A binder for this AsnC/Lrp ligand binding domain-containing protein, a transcription regulator from Burkholderiaceae, faced a mixed surface of helix and strand. Greasy side chains lay among charged ones, and covering such a surface means replacing the water around its polar groups with suitable partners. The structures and binding effects below are all a model's best guesses, and none was measured.

Target sequence: MGHGISAIVRIRTTHAQIKQCLSAFDAMPEIVEAHRITGEDCFMVRMVVAEMTQLEMAIDALARFGPVTTSVVLASYPPKTIRGSQP

Starting nanobody: QVQLQESGGGLVQPGGSLRLSCAASGSTSNIDRMGWYRQAPGKQREQVATIYSYGETKYADSVKGRFTISRDNAKNTVYLQMNSLKPEDTAVYYCNARWEYSPNHYRFSWGQGTQVTVSS

Here is the predicted structure of the unmutated complex.
Amino acid sequence: MGHGISAIVRIRTTHAQIKQCLSAFDAMPEIVEAHRITGEDCFMVRMVVAEMTQLEMAIDALARFGPVTTSVVLASYPPKTIRGSQP
Amino acid sequence: QVQLQESGGGLVQPGGSLRLSCAASGSTSNIDRMGWYRQAPGKQREQVATIYSYGETKYADSVKGRFTISRDNAKNTVYLQMNSLKPEDTAVYYCNARWEYSPNHYRFSWGQGTQVTVSS
Repeated sequence: MGHGISAIVRIRTTHAQIKQCLSAFDAMPEIVEAHRITGEDCFMVRMVVAEMTQLEMAIDALARFGPVTTSVVLASYPPKTIRGSQP
Repeated sequence: QVQLQESGGGLVQPGGSLRLSCAASGSTSNIDRMGWYRQAPGKQREQVATIYSYGETKYADSVKGRFTISRDNAKNTVYLQMNSLKPEDTAVYYCNARWEYSPNHYRFSWGQGTQVTVSS
């Protein structure tokens, strides 16, 4: 077990709000990674929280940018090492 | 990876000043913004000041005019000059960096925090 509850959250927002959404991530210590993605959603973020109420509050804070889809992580499997890549 | 080390916290009287430092190490060329956040007991962590790689700065309303964020690019170090300190500024201050380890892939690094106490 790492540091609590982990979730993958996808956010569908408008092109005009991309920068504001990124700035919101900066203020949220529960967000540990963020990815700009293709498809209907604009971002996928990984969150780590101590309790589910903290996850609810984090999701509510992001909902102002558009629809949010949340998947709570049940298990994580080790990532593979990519030779010669960044840390 | 980006590692952050804060320093400069301490105990100060109201109206006093402190200067916090945050030294970044590791893959520092990919940092696109750094900033300071603080957390008082029983409260959520809040943004204090942010500096972007292109030089723009942003401040929380509660610290505008009293706090100044600056950067020494040669040392990969960000500073927070805190003047006219008030008891309500008492908190653990955390340095934060957002860095892009590959295009459109961001990670966030946090320091361990430094305590600032403004005694009344």

Residues are numbered sequentially along each chain, not by an antibody scheme. Each mutant was made from the best design so far, and its mutations were kept only if it did better.

## Mutant 1: S102T+Y106I

These mutations put branched side chains into the binder's CDR3. The starting design could not be placed reliably on the target, so the old residues had no known partners. The pair unfavorably shifted predicted binding. Placement stayed uncertain, leaving no contacts to explain why.

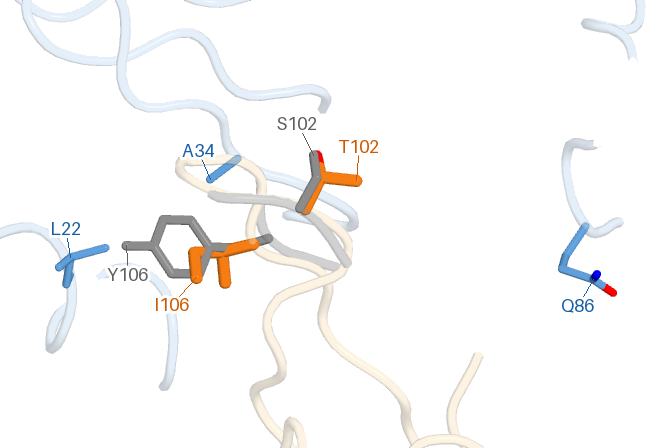
S102T+Y106I near target L22, A34 and Q86, with old side chains gray, new ones orange and target residues blue. Each close-up shows one of several predicted models, with close polar atoms joined by dashes; a bond that most other predictions lack is treated as absent in the text.

## Mutant 2: Y52W

This enlarged a CDR2 aromatic residue whose partners were likewise unknown. Predicted affinity stood below that of the starting design. No dependable complex emerged to suggest a reason.

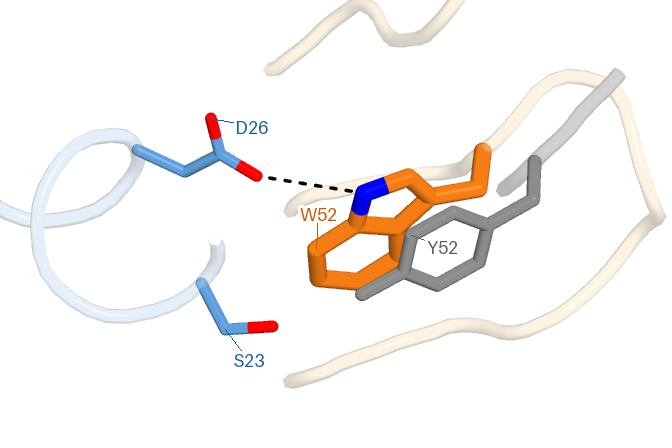
Y52W with target S23 and D26.

## Mutant 3: R107G+F108L

A charge and a ring, neither with established contacts, were removed from CDR3. The model expected binding to fall. The nanobody still found no settled position, so the cause remained open.

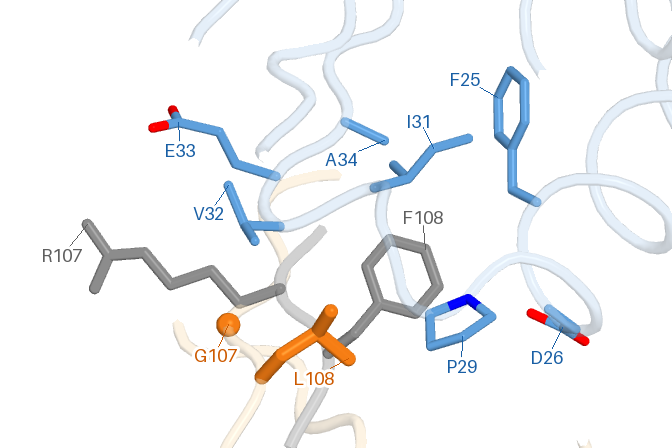
R107G+F108L with target F25, D26, P29 and I31 through A34.

## Mutant 4: R107K+F108Y

The same two residues changed more gently, keeping both charge and ring. This shifted predicted binding unfavorably, again without a trustworthy structure to interpret.

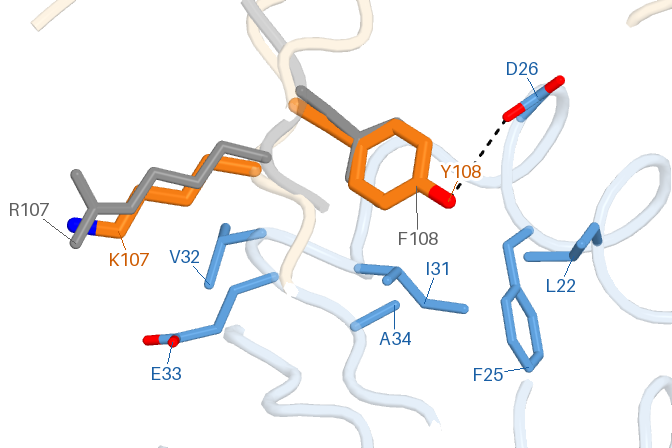
R107K+F108Y with target L22, F25, D26 and I31 through A34.

## Mutant 5: R33S

Binder R33, in CDR1 and without known partners, became a small, neutral serine. Predicted affinity stood far above that of the starting design, and the mutation was kept.

The nanobody now had a well-defined position, with CDR3 against the target's helix and strand. Yet S33 only grazed target D26. The gain therefore probably came from removing arginine, whose bulk or charge may have obstructed this arrangement.

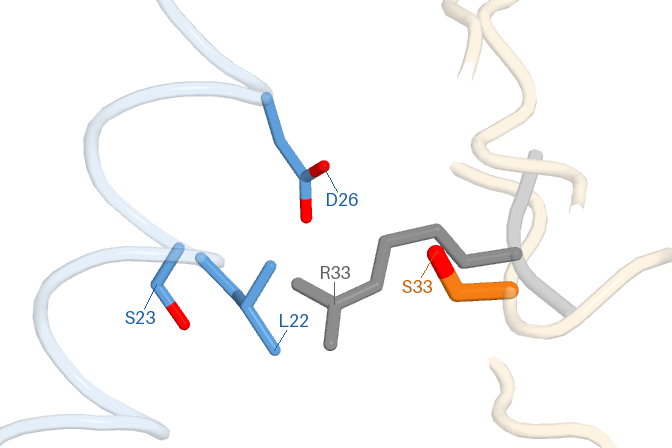
R33S with target L22, S23 and D26.

## Mutant 6: Y101G+R107D

Binder Y101 had rested against target H35, while binder R107 formed a salt bridge with target E33. For this pair, the model expected binding to fall.

The nanobody adopted a different orientation, with D107 hydrogen-bonded to target H3 and G101 lacking a consistent partner. Putting an acid opposite a glutamate may have driven the move, though the lost ring could also have contributed.

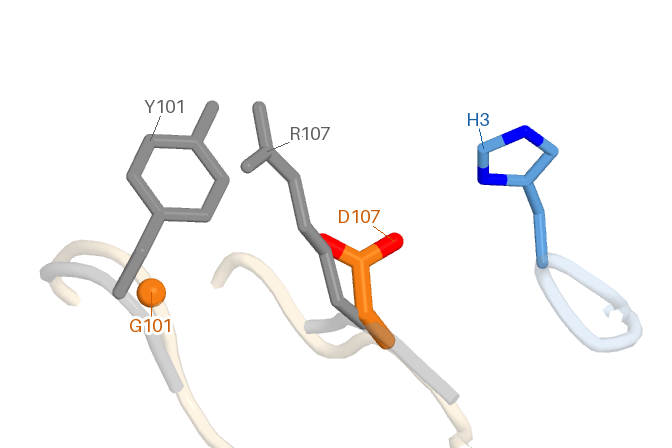
Y101G+R107D with target H3, the old binder laid onto the new pose.

## Mutant 7: Y106K

Binder Y106 had packed against target L22 and A34, and its backbone hydrogen-bonded to that of A34. Lysine shifted predicted binding sharply for the worse.

The complex lost its definition. Lysine could in principle make the same backbone bond, so the likelier problem was a flexible, charged chain replacing a ring on a nonpolar patch.

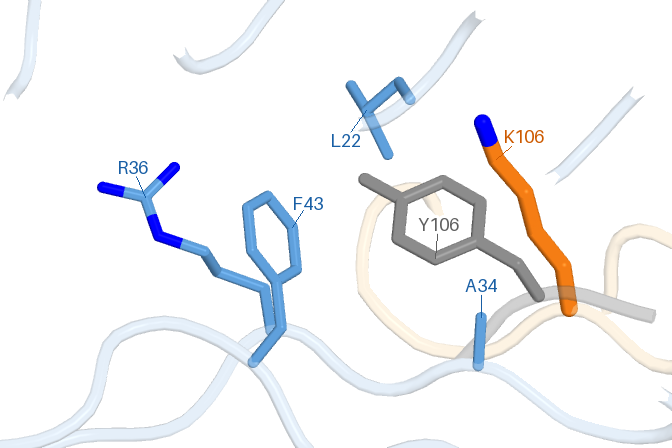
Y106K with target L22, A34, R36 and F43.

## Mutant 8: S27A+R98Y+R107F

Binder S27 had no lasting contact. In CDR3, R98 lay against target L22 and D26 and formed a salt bridge with D26, while R107 paired with target E33. Predicted affinity stood far below that of the best design so far.

No reliable placement survived. Losing both salt bridges was a plausible cause, but the mutations could not be judged separately.

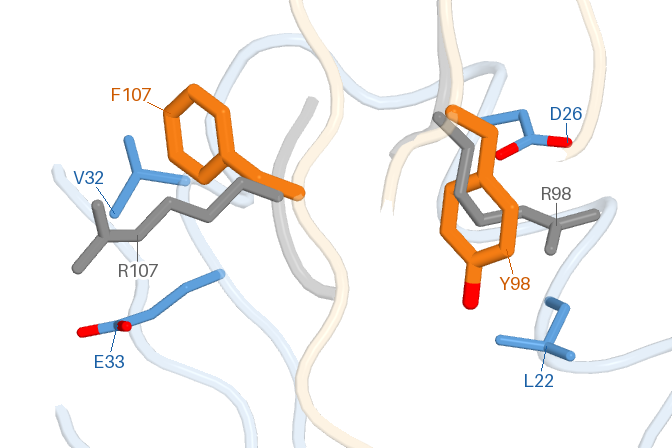
R98Y+R107F with target L22, D26, V32 and E33, the mutant laid onto the earlier design's pose.

## Mutant 9: N104G+H105Y+F108W

Binder N104 had leaned on target R36, with a hydrogen bond between their backbones. Binder H105 packed against and hydrogen-bonded to target H35, and binder F108 covered target F25, D26, I31, E33 and A34. The model expected binding to rise, and all three mutations were carried forward.

G104 kept the backbone bond, which needs no side chain. Y105 lay across target E33 and H35 and hydrogen-bonded to E33, while W108 retained phenylalanine's contacts and added a hydrogen bond to D26. Rings that can also donate a hydrogen bond seemed to suit this acidic, partly greasy surface, although no single mutation could be credited. The predicted gain came despite losing the Y101 packing and the R107 salt bridge.

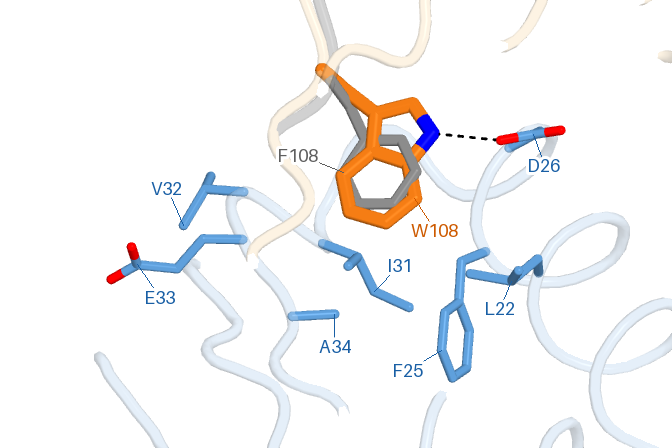
F108W with target L22, F25, D26 and I31 through A34.

## Mutant 10: G104D+W108F

Binder G104 had supplied the backbone bond to target R36, and W108 the broad packing and a bond to target D26. These mutations shifted predicted binding strongly in the unfavorable direction.

The model could no longer place the nanobody. Phenylalanine cannot donate that hydrogen bond, but it had been tolerated earlier, so aspartate may have disturbed the loop as well.

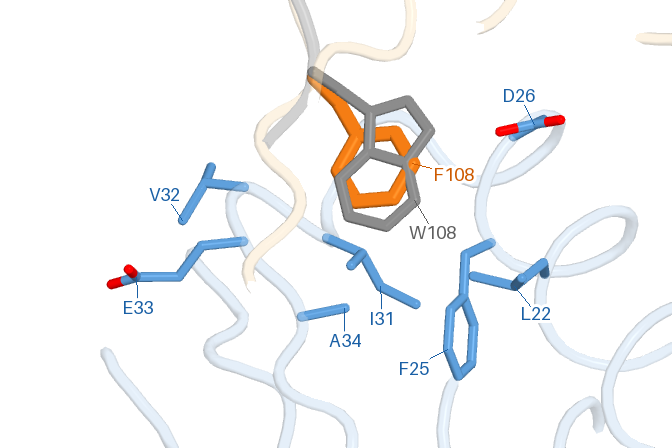
W108F with target L22, F25, D26 and I31 through A34.

## Mutant 11: R98L+Y101V+Y105M

Binder R98 had engaged target L22 and D26, Y105 had engaged target E33 and H35, and Y101 no longer had a regular partner. Predicted affinity stood far below that of the best design so far.

The binding geometry became uncertain. Leucine and methionine could offer packing, but presumably left the two target acids without their polar partners.

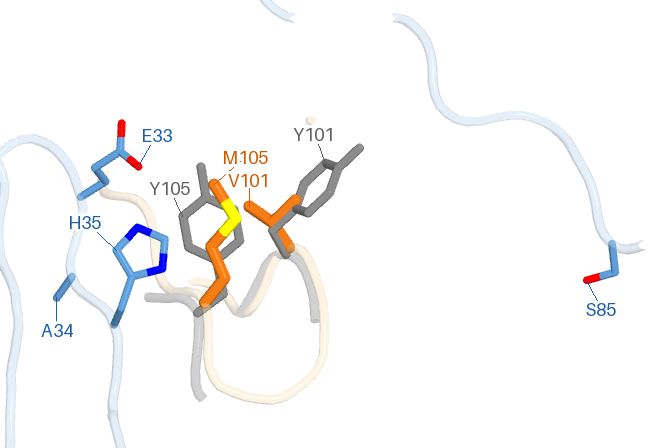
Y101V+Y105M with target E33, A34, H35 and S85.

## Mutant 12: R98H

This changed only the binder arginine that lay along target L22 and paired with D26. The model expected binding to fall steeply.

No credible complex remained. Histidine is shorter and mostly neutral, so the position probably needed arginine's reach, its charge, or both. That reading also fitted the mutants containing R98Y and R98L.

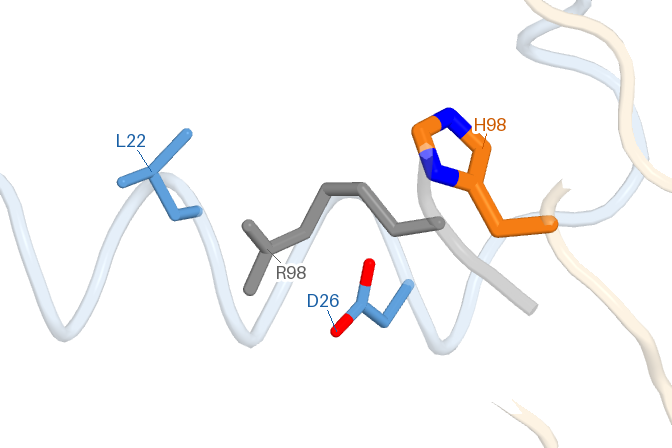
R98H with target L22 and D26.

## Mutant 13: Y106Q

Glutamine replaced the binder tyrosine that sat on target L22 and A34. It shifted predicted binding far in the unfavorable direction.

Placement again became unreliable. Because glutamine is neutral, charge alone seemed unlikely to explain the earlier lysine result. Both lacked the broad ring, as did isoleucine in the first mutant, though that case was less informative.

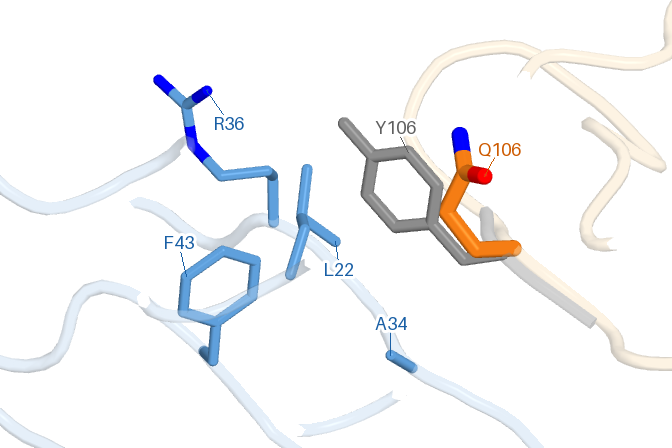
Y106Q with target L22, A34, R36 and F43.

## Mutant 14: R98G+G104N+Y105H

This removed the binder arginine paired with target D26 and restored the original residues at 104 and 105, where glycine had bonded to target R36 and tyrosine to E33. Predicted affinity stood far below that of the best design so far.

The interface was unresolved. N104 and H105 had previously supported a defined complex, making R98G the main suspect.

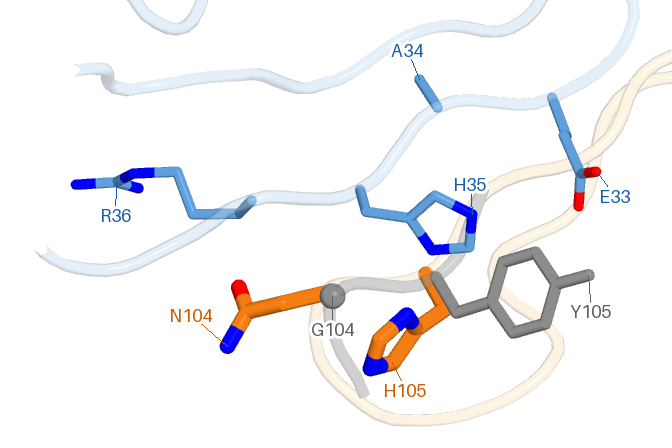
G104N+Y105H with target E33 through R36.

## Mutant 15: R98N+Y105F

Binder R98 had provided the salt bridge to target D26, and Y105 the hydrogen bond to target E33. The model expected a large fall in binding.

The nanobody had no convincing position. Since changing R98 alone had already been so costly, this said little about the value of tyrosine's hydroxyl.

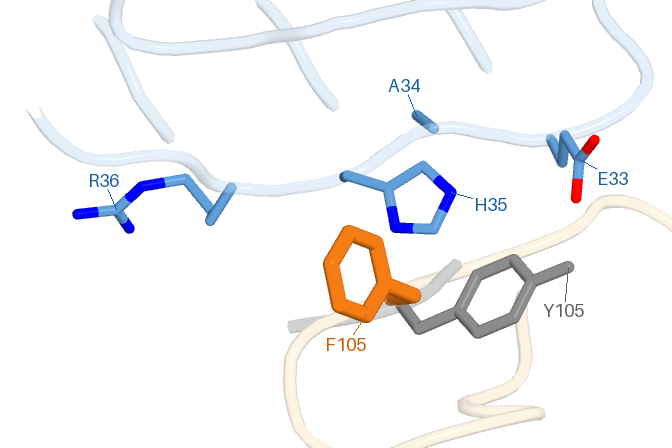
Y105F with target E33 through R36, the mutant laid onto the earlier design's pose.

## Mutant 16: S33A+K58D

Binder S33 had brushed target D26, and K58, in CDR2, had brushed target S23. The pair shifted predicted binding favorably and was kept.

A33 still just reached D26, while D58 had no persistent contact. These contacts did not explain the gain, though they suggested that position 33 had no need of a hydroxyl.

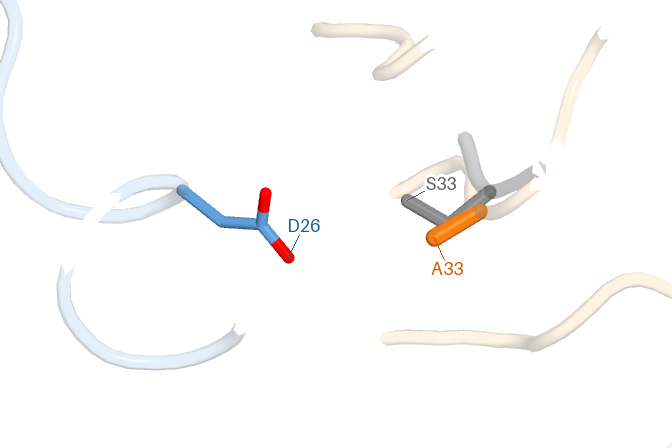
S33A with target D26.

## Mutant 17: N30G

Binder N30, in CDR1, had made no sustained contact with the target. Predicted affinity after its replacement stood below that of the best design so far.

G30 also lacked a partner, but the hydrogen bond from binder Y52 to target S23 disappeared. Glycine may have loosened CDR1 and unsettled the neighboring loop.

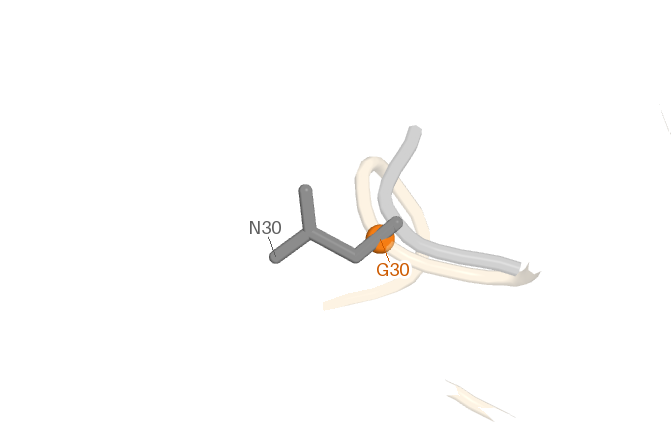
N30G, with no target residue close enough to draw.

## What the target wants

The best design was mutant 16, carrying R33A+K58D+N104G+H105Y+F108W. Its interface was modelled with confidence, and its predicted binding far exceeded that of the start.

Final sequence: QVQLQESGGGLVQPGGSLRLSCAASGSTSNIDAMGWYRQAPGKQREQVATIYSYGETDYADSVKGRFTISRDNAKNTVYLQMNSLKPEDTAVYYCNARWEYSPGYYRWSWGQGTQVTVSS

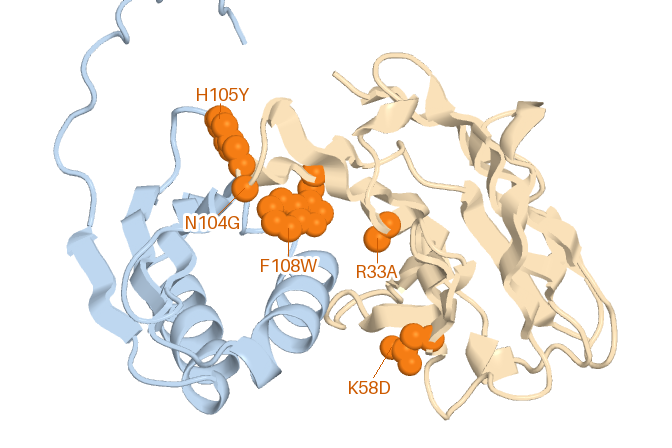
The final complex, target pale blue and binder pale orange, with side chains that differ from the start as orange spheres.

The predictions favored an interface carried by CDR3. Binder position 98 called for arginine to meet target D26, and 106 for an aromatic ring over target L22 and A34. Tryptophan at 108 and tyrosine at 105 combined packing with hydrogen bonds to target D26 and E33, respectively, although they were introduced together, along with G104. The backbones of binder 104 and 106 bonded to the target's strand at R36 and A34.

Around this core, binder Y52 hydrogen-bonded to target S23, and binder N96 to the backbone of D26. From the framework, Y37 rested on target D26 and A27, and R45 and W110 on P29. Of these supporting residues, only Y52 was ever varied.

The predictions also favored a small residue at binder position 33. They argued against arginine there, against replacing R98, against flexible polar side chains at 106, and against glycine at 30, even though that position lay outside the interface.